The target was Fur-regulated basic protein FbpA from Bacillales.

Target sequence: MGILYESVIQQKRNILIKRLAELKISKAQSGKSIHECDYEELKYELVLASFREIDSEAAENIWY

Starting nanobody, numbered sequentially along the chain: QVQLQESGGGLVQAGGSLRLSCTASGRTDNIAGEGWFRQAPGKDREFVAAIDDKGRSTDNAGSVKGRFTISRDNAKNTVYLQMNSLKPEDTAVYYCAALDMTWGDGLSLRKYWGQGTQVTVSS

Backbone model:
């Protein structure tokens, strides 16, 4: 795994973590902190969270 | 750019089973997961189940846990909802949804919805 690839993955992780935090999610379904999750775990958690927020943008989601 | 087509709805007696299908077409390369939702008359649309793009992770709403199973066949771009032990309160229009997760300058999320399929469970 090259250094540029690791940097891109960390950037993607950071974006996913931010999006989950905007939805007030701090832990994965497993109970693991989102800060400890790898990219694939975060991706799945955002999929779930996005589906569970099906019809509205909460006011706190706007102000992250 | 993504179109979803549900099928498999109908009328069934309580205790019975149905399998819903949702077939995706169009530009599906960035779909990160699919889900099923339902909406009964006079009620808000509610989450039923979700599955990731690889079919390895699933989640179900508590009201259907143990009775409904989500699965996928990636060769057919199709997601299934197997509904067993159906109850009258499962009566609703069932919608398939897909989440497009596209990376560009940042992350773009877009949901696509099917047209819905009616499931009616008689007592």
């Amino acid at each position: 795994m090259g250094i540029l690839y690791e940097s891109v993955i960390q950037q993607k992780r950071n974006i996913l973590i931010k999006r989950l935090a905007e939805l007030k999610i701090s832990k994965a379904q497993s109970g693991k902190s989102i800060h400890e999750c790898d990219y694939e775990e975060l991706k799945y958690e955002l999929v779930l969270a996005s589906f569970r927020e099906i019809d509205s943008e909460a006011a706190e989601n706007i102000w992250y | 750019q993504v179109q979803l087509q549900e099928s498999g709805g109908g009328l069934v007696q309580a205790g019975g089973s149905l399998r819903l299908s949702c077939t995706a077409s169009g530009r599906t390369d960035n779909i990160a997961g699919e889900g099923w939702f339902r909406q009964a008359p006079g009620k808000d649309r509610e989450f039923v189940a979700a599955i990731d793009d690889k079919g390895r992770s699933t989640d179900n709403a508590g009201s259907v846990k143990g009775r409904f199973t989500i699965s996928r066949d990636n060769a057919k771009n199709t997601v299934y909802l197997q509904m067993n032990s159906l109850k009258p309160e499962d009566t609703a229009v069932y919608y398939c949804a897909a989440l497009d997760m596209t990376w560009g300058d940042g992350l773009s999320l877009r949901k696509y919805w099917g047209q819905g399929t009616q499931v009616t469970v008689s007592s």

All structures and outcomes here were predicted computationally, and none was tested by experiment.

## Variant 1: Thr58Trp/Met101Trp

In the starting binder, the first template, Thr58 in CDR2 made a backbone hydrogen bond to target Tyr44, and Met101 in CDR3 lay against target Lys43 and Leu46. Replacing both with tryptophan was predicted to be deleterious. Both rings reached target Val47, but the binder shifted and its Asp52 left target Tyr44, suggesting too much combined bulk.

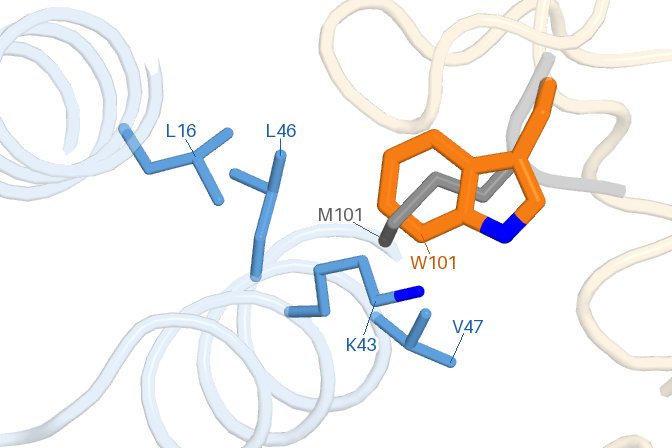
Met101Trp with target Leu16, Lys43, Leu46 and Val47, showing the old side chain in gray, the new in orange and the target's residues in blue. Only one of the repeated predictions is pictured each time, with dashes for its possible hydrogen bonds; the text follows the consensus of the predictions, so the two can differ.

## Variant 2: Gly33Pro/Ala50Lys

Gly33 in CDR1 grazed target Val47 and Phe51, while Ala50 in CDR2 rested on that same phenylalanine. With proline and lysine there, the modelled interface deteriorated sharply. No reliable binding arrangement emerged. Crowding of a hydrophobic patch is plausible, but neither replacement could be blamed individually.

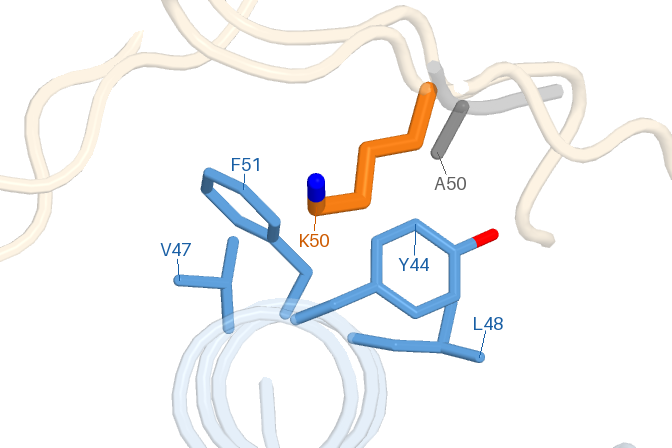
Ala50Lys with target Tyr44, Val47, Leu48 and Phe51.

## Variant 3: Asn30Ser

Asn30 in CDR1 had no lasting contact with the target. Its replacement by serine was predicted to be neutral, and the template was retained. Serine found no steady partner either, so the position probably contributed little.

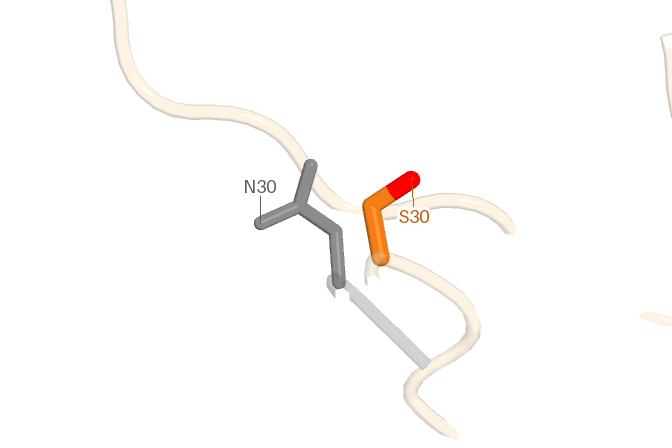
Asn30Ser, with no target residue near enough to draw.

## Variant 4: Ile51Leu

Ile51 in CDR2 also lacked a steady partner on the target. Leucine was predicted to be harmless but was not adopted. It made no regular contact itself, although binder Asp59 lost its salt bridge to target Arg52, hinting that this pairing was dispensable.

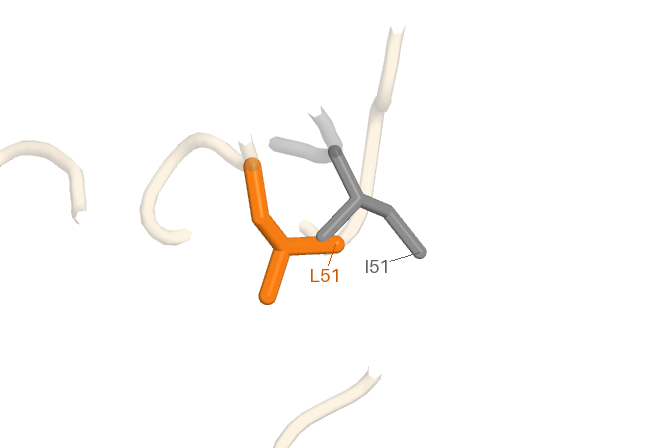
Ile51Leu, with no target residue within drawing range.

## Variant 5: Met101Leu

Binder Met101, which lay against target Lys43 and Leu46, became leucine. The modelled interface was about as good as before, and methionine stayed. Leucine kept only the Lys43 contact, so a medium-sized hydrophobic side chain apparently sufficed.

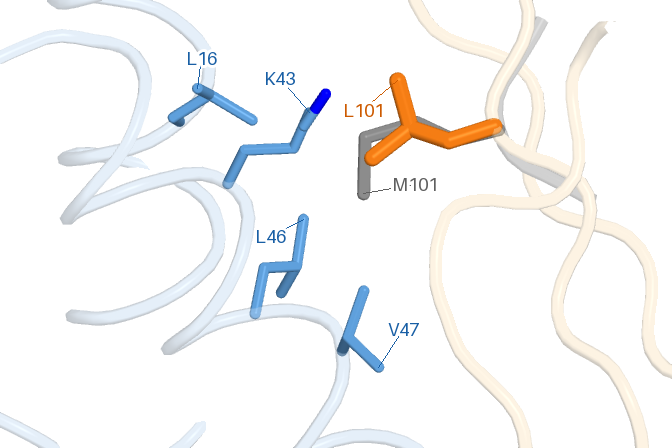
Met101Leu with target Leu16, Lys43, Leu46 and Val47.

## Variant 6: Gly33Asn/Asp59Trp

Binder Gly33 skimmed target Val47 and Phe51, while Asp59 in CDR2 touched target Leu48 and paired with Arg52. The variant carrying asparagine and tryptophan was predicted to bind far more weakly. It could not be placed on the target with confidence, leaving no contacts to interpret. Either larger side chain may have obstructed the approach.

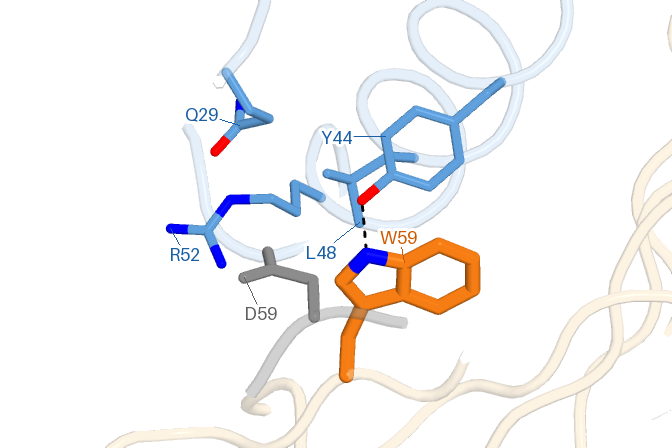
Asp59Trp with target Gln29, Tyr44, Leu48 and Arg52.

## Variant 7: Gly33Trp

Here binder Gly33, in faint contact with target Val47 and Phe51, was replaced alone. Tryptophan was predicted to be harmful. Its ring met target Tyr44, Val47, Leu48 and Phe51, but the binder moved, and its Asp59 and Met101 lost contacts. The ring probably made room for itself at its neighbors' expense.

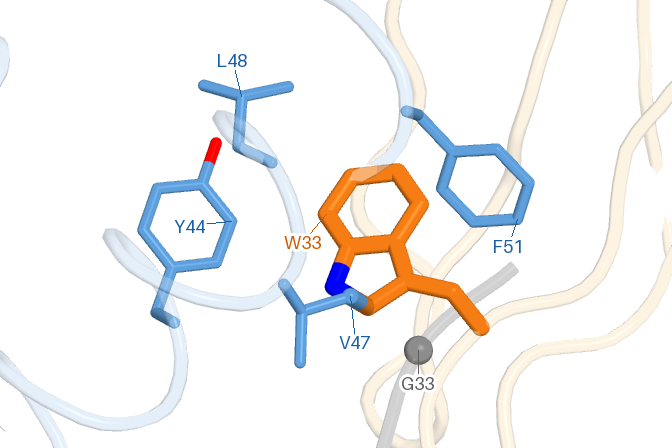
Gly33Trp with target Tyr44, Val47, Leu48 and Phe51.

## Variant 8: Ala32Met/Leu99Val

Ala32 in CDR1 brushed target Lys43 and Val47, and Leu99 in CDR3 covered target Val47, Ser50 and Phe51. Together the replacements were predicted to be neutral and were not kept. Methionine settled against Lys43 and Val47, whereas valine held only Phe51, so a gain may have offset a loss.

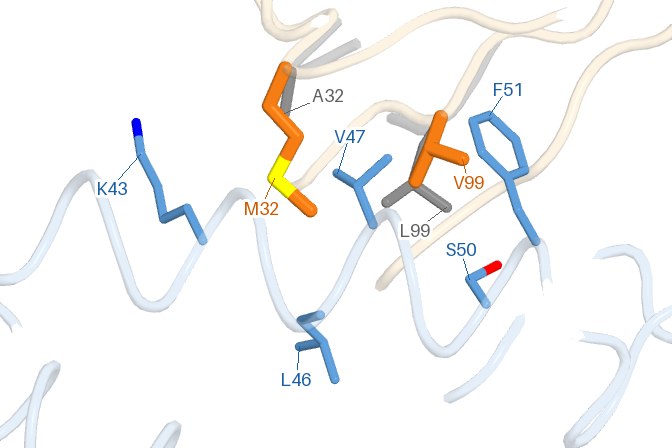
Leu99Val and Ala32Met with target Lys43, Leu46, Val47, Ser50 and Phe51.

## Variant 9: Trp103Phe

Trp103 in CDR3 sat against target Lys12, Ile15 and Leu16 and hydrogen-bonded to Tyr39. With phenylalanine the nanobody was predicted to bind more tightly, and this became the template.

The smaller ring kept the same partners, trading the hydrogen bond for packing against Tyr39. Elsewhere, binder Ala32 met target Lys43, and binder Ala50 gained a backbone hydrogen bond to target Tyr44, while the salt bridge to target Arg52 disappeared. Phenylalanine may have fitted this largely hydrophobic site better, letting the other loops settle.

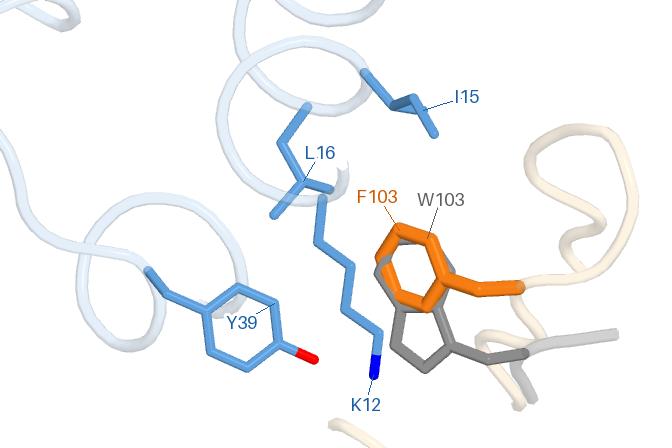
Trp103Phe with target Lys12, Ile15, Leu16 and Tyr39.

## Variant 10: Asp52Ile

In the Phe103 template, Asp52 in CDR2 leaned on target Tyr44. The modelled interface deteriorated when it became isoleucine. The new side chain added target Val47, but the recently gained contacts of binder Ala32 and Ala50 vanished, as did the salt bridge from binder Lys54 to target Glu40. The branched side chain may have displaced the loop.

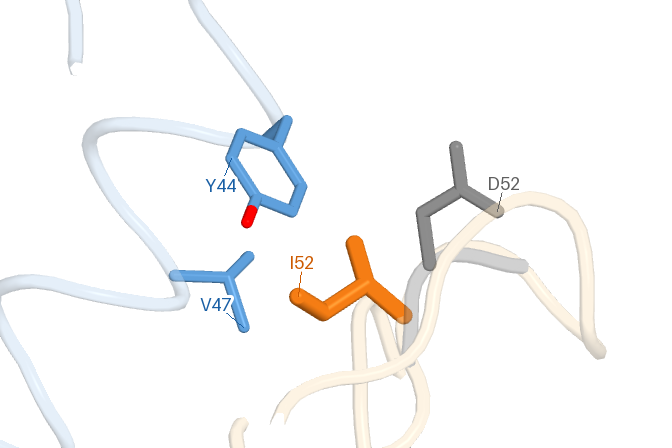
Asp52Ile with target Tyr44 and Val47.

## Variant 11: Lys54Tyr

Lys54 in CDR2 formed a salt bridge with target Glu40 while lying near the like-charged target Lys43. Tyrosine at this position was predicted to be deleterious. It touched Glu40 without pairing charges, and binder Ala50 and Ser57 lost contacts with target Tyr44. The lysine's attraction had probably outweighed its repulsion.

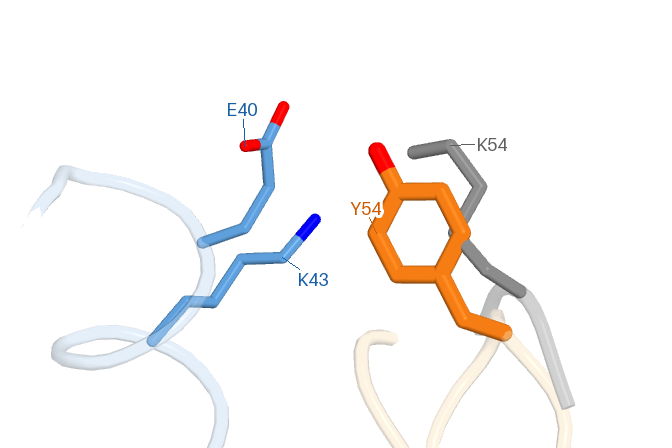
Lys54Tyr with target Glu40 and Lys43.

## Variant 12: Glu34Asn/Lys111Val

Glu34 in CDR1 only just reached target Phe51. In this template, Lys111 in CDR3 paired with target Glu53 and rested on Ile54. The double replacement was predicted to be neutral, leaving the template unchanged.

Binder Asn34 remained peripheral. Valine lost the salt bridge but kept target Ile54, added Asn61 and Trp63, and formed a backbone hydrogen bond with Asn61, perhaps an even exchange.

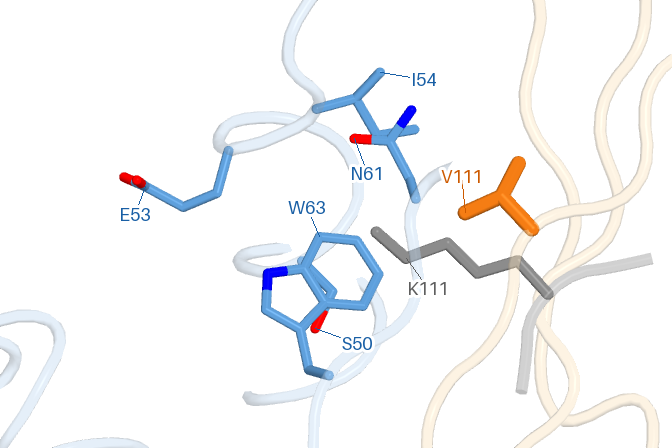
Lys111Val with target Ser50, Glu53, Ile54, Asn61 and Trp63.

## Variant 13: Ile51Val/Asp52Glu

Binder Ile51 now grazed target Tyr44, against which binder Asp52 packed. With valine and glutamate, the nanobody was predicted to bind more weakly. Valine brushed target Leu48 and glutamate stayed on Tyr44, but binder Ala32 and Ala50 lost the same contacts as with Asp52Ile. That suggests the loop preferred aspartate, although valine may have contributed.

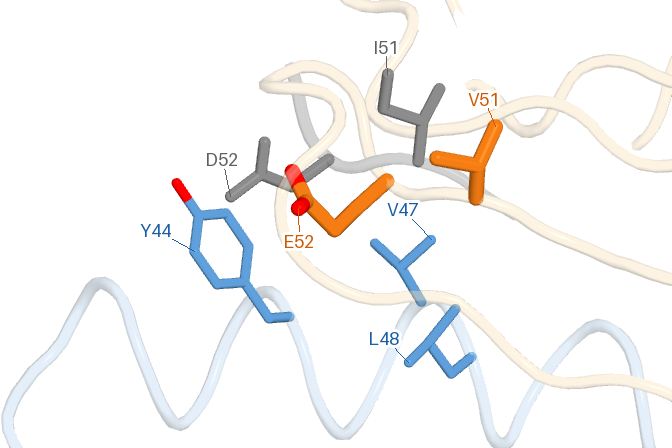
Asp52Glu and Ile51Val with target Tyr44, Val47 and Leu48.

## Variant 14: Gly33Ala

Alanine added only a methyl group to binder Gly33, which lightly touched target Val47 and Phe51. The replacement was predicted to be harmful. Alanine made just glancing contacts, binder Ala32 moved from target Lys43 to Val47, and binder Ala50 lost its bond to target Tyr44. Every variant altering Gly33 had fared worse, suggesting tight space or a backbone shape suited to glycine.

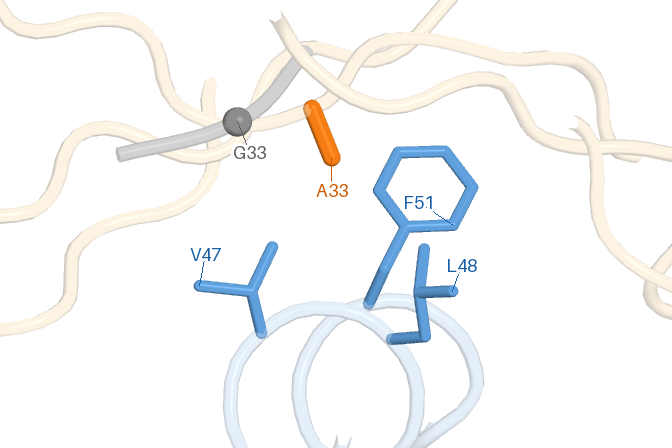
Gly33Ala with target Val47, Leu48 and Phe51.

## Variant 15: Ala50Asp/Lys54Glu

Binder Ala50 rested on target Phe51 and made a backbone hydrogen bond to Tyr44, while binder Lys54 paired with target Glu40. Making both acidic was predicted to be deleterious. Aspartate retained both partners, but glutamate put a negative charge beside Glu40. That repulsion is a likely cause, though placing aspartate against an aromatic ring may also have been costly.

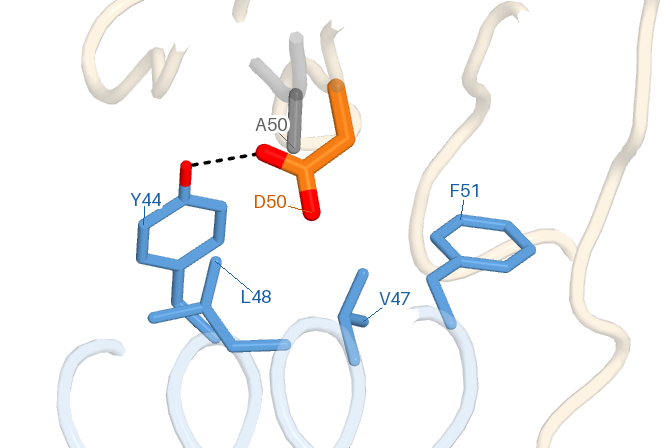
Ala50Asp with target Tyr44, Val47, Leu48 and Phe51.

## Variant 16: Glu34Asn/Lys111Asp

Binder Glu34 lay at the edge of target Phe51, and binder Lys111 paired with target Glu53 and touched Ile54. With asparagine and aspartate the modelled interface improved, and both were kept.

Asparagine still only grazed Phe51, aspartate retained Ile54 without the salt bridge, and binder Asp59 gained a hydrogen bond to target Gln29. These contacts do not readily explain the gain. Comparison with variant 12 favored aspartate over valine at 111, but whether Glu34Asn was also needed remained unknown.

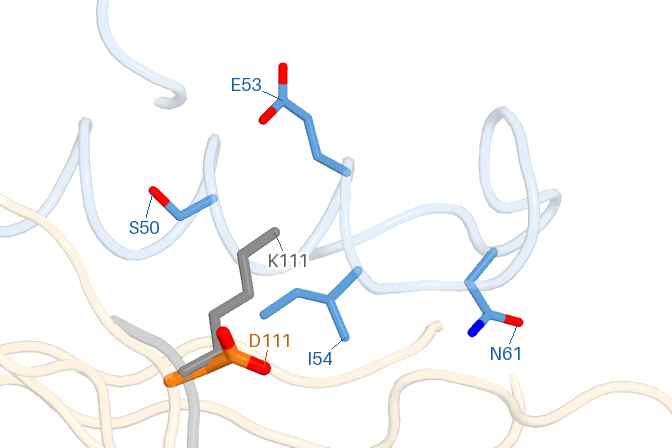
Lys111Asp with target Ser50, Glu53, Ile54 and Asn61.

## The final design

The best design, Glu34Asn/Trp103Phe/Lys111Asp, was predicted to bind far more tightly than the starting nanobody, and its interface was modelled with confidence.

Final sequence: QVQLQESGGGLVQAGGSLRLSCTASGRTDNIAGNGWFRQAPGKDREFVAAIDDKGRSTDNAGSVKGRFTISRDNAKNTVYLQMNSLKPEDTAVYYCAALDMTFGDGLSLRDYWGQGTQVTVSS

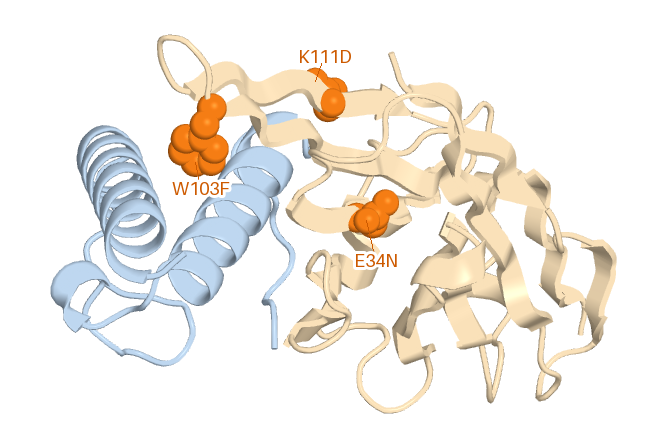
The final complex, with the target in pale blue, the binder in pale orange and side chains differing from the start as orange spheres.

## What the predictions favor

The predictions favored hydrophobic CDR3 side chains of moderate size along the target's helices. Phenylalanine was preferred to tryptophan at binder position 103, facing target Lys12, Ile15, Leu16 and Tyr39. Methionine or leucine served at 101, and binder Leu99, Phe37 and Ala50 surrounded target Phe51. In the final model, the framework also contacted target Asp55, Ser56 and Ile62 through Tyr64, though no framework position was varied.

In CDR2, the favored arrangement kept Ala50, Asp52 and Asp59 around target Tyr44, with salt bridges from binder Lys54 to target Glu40 and from binder Asp53 to target Lys43. Bridges to target Arg52 and Glu53 appeared expendable, and binder Asp111 beside target Ile54 was favored in combination with binder Asn34.

The predictions argued against giving binder position 33 a side chain, removing the positive charge at 54, or enlarging 52. Charged residues at 50 and tryptophan at 58, 59 or 101 also warrant caution, although they were tried only in paired replacements. Added contacts were generally disfavored when they came with a shifted binder or a loosened hold on target Tyr44.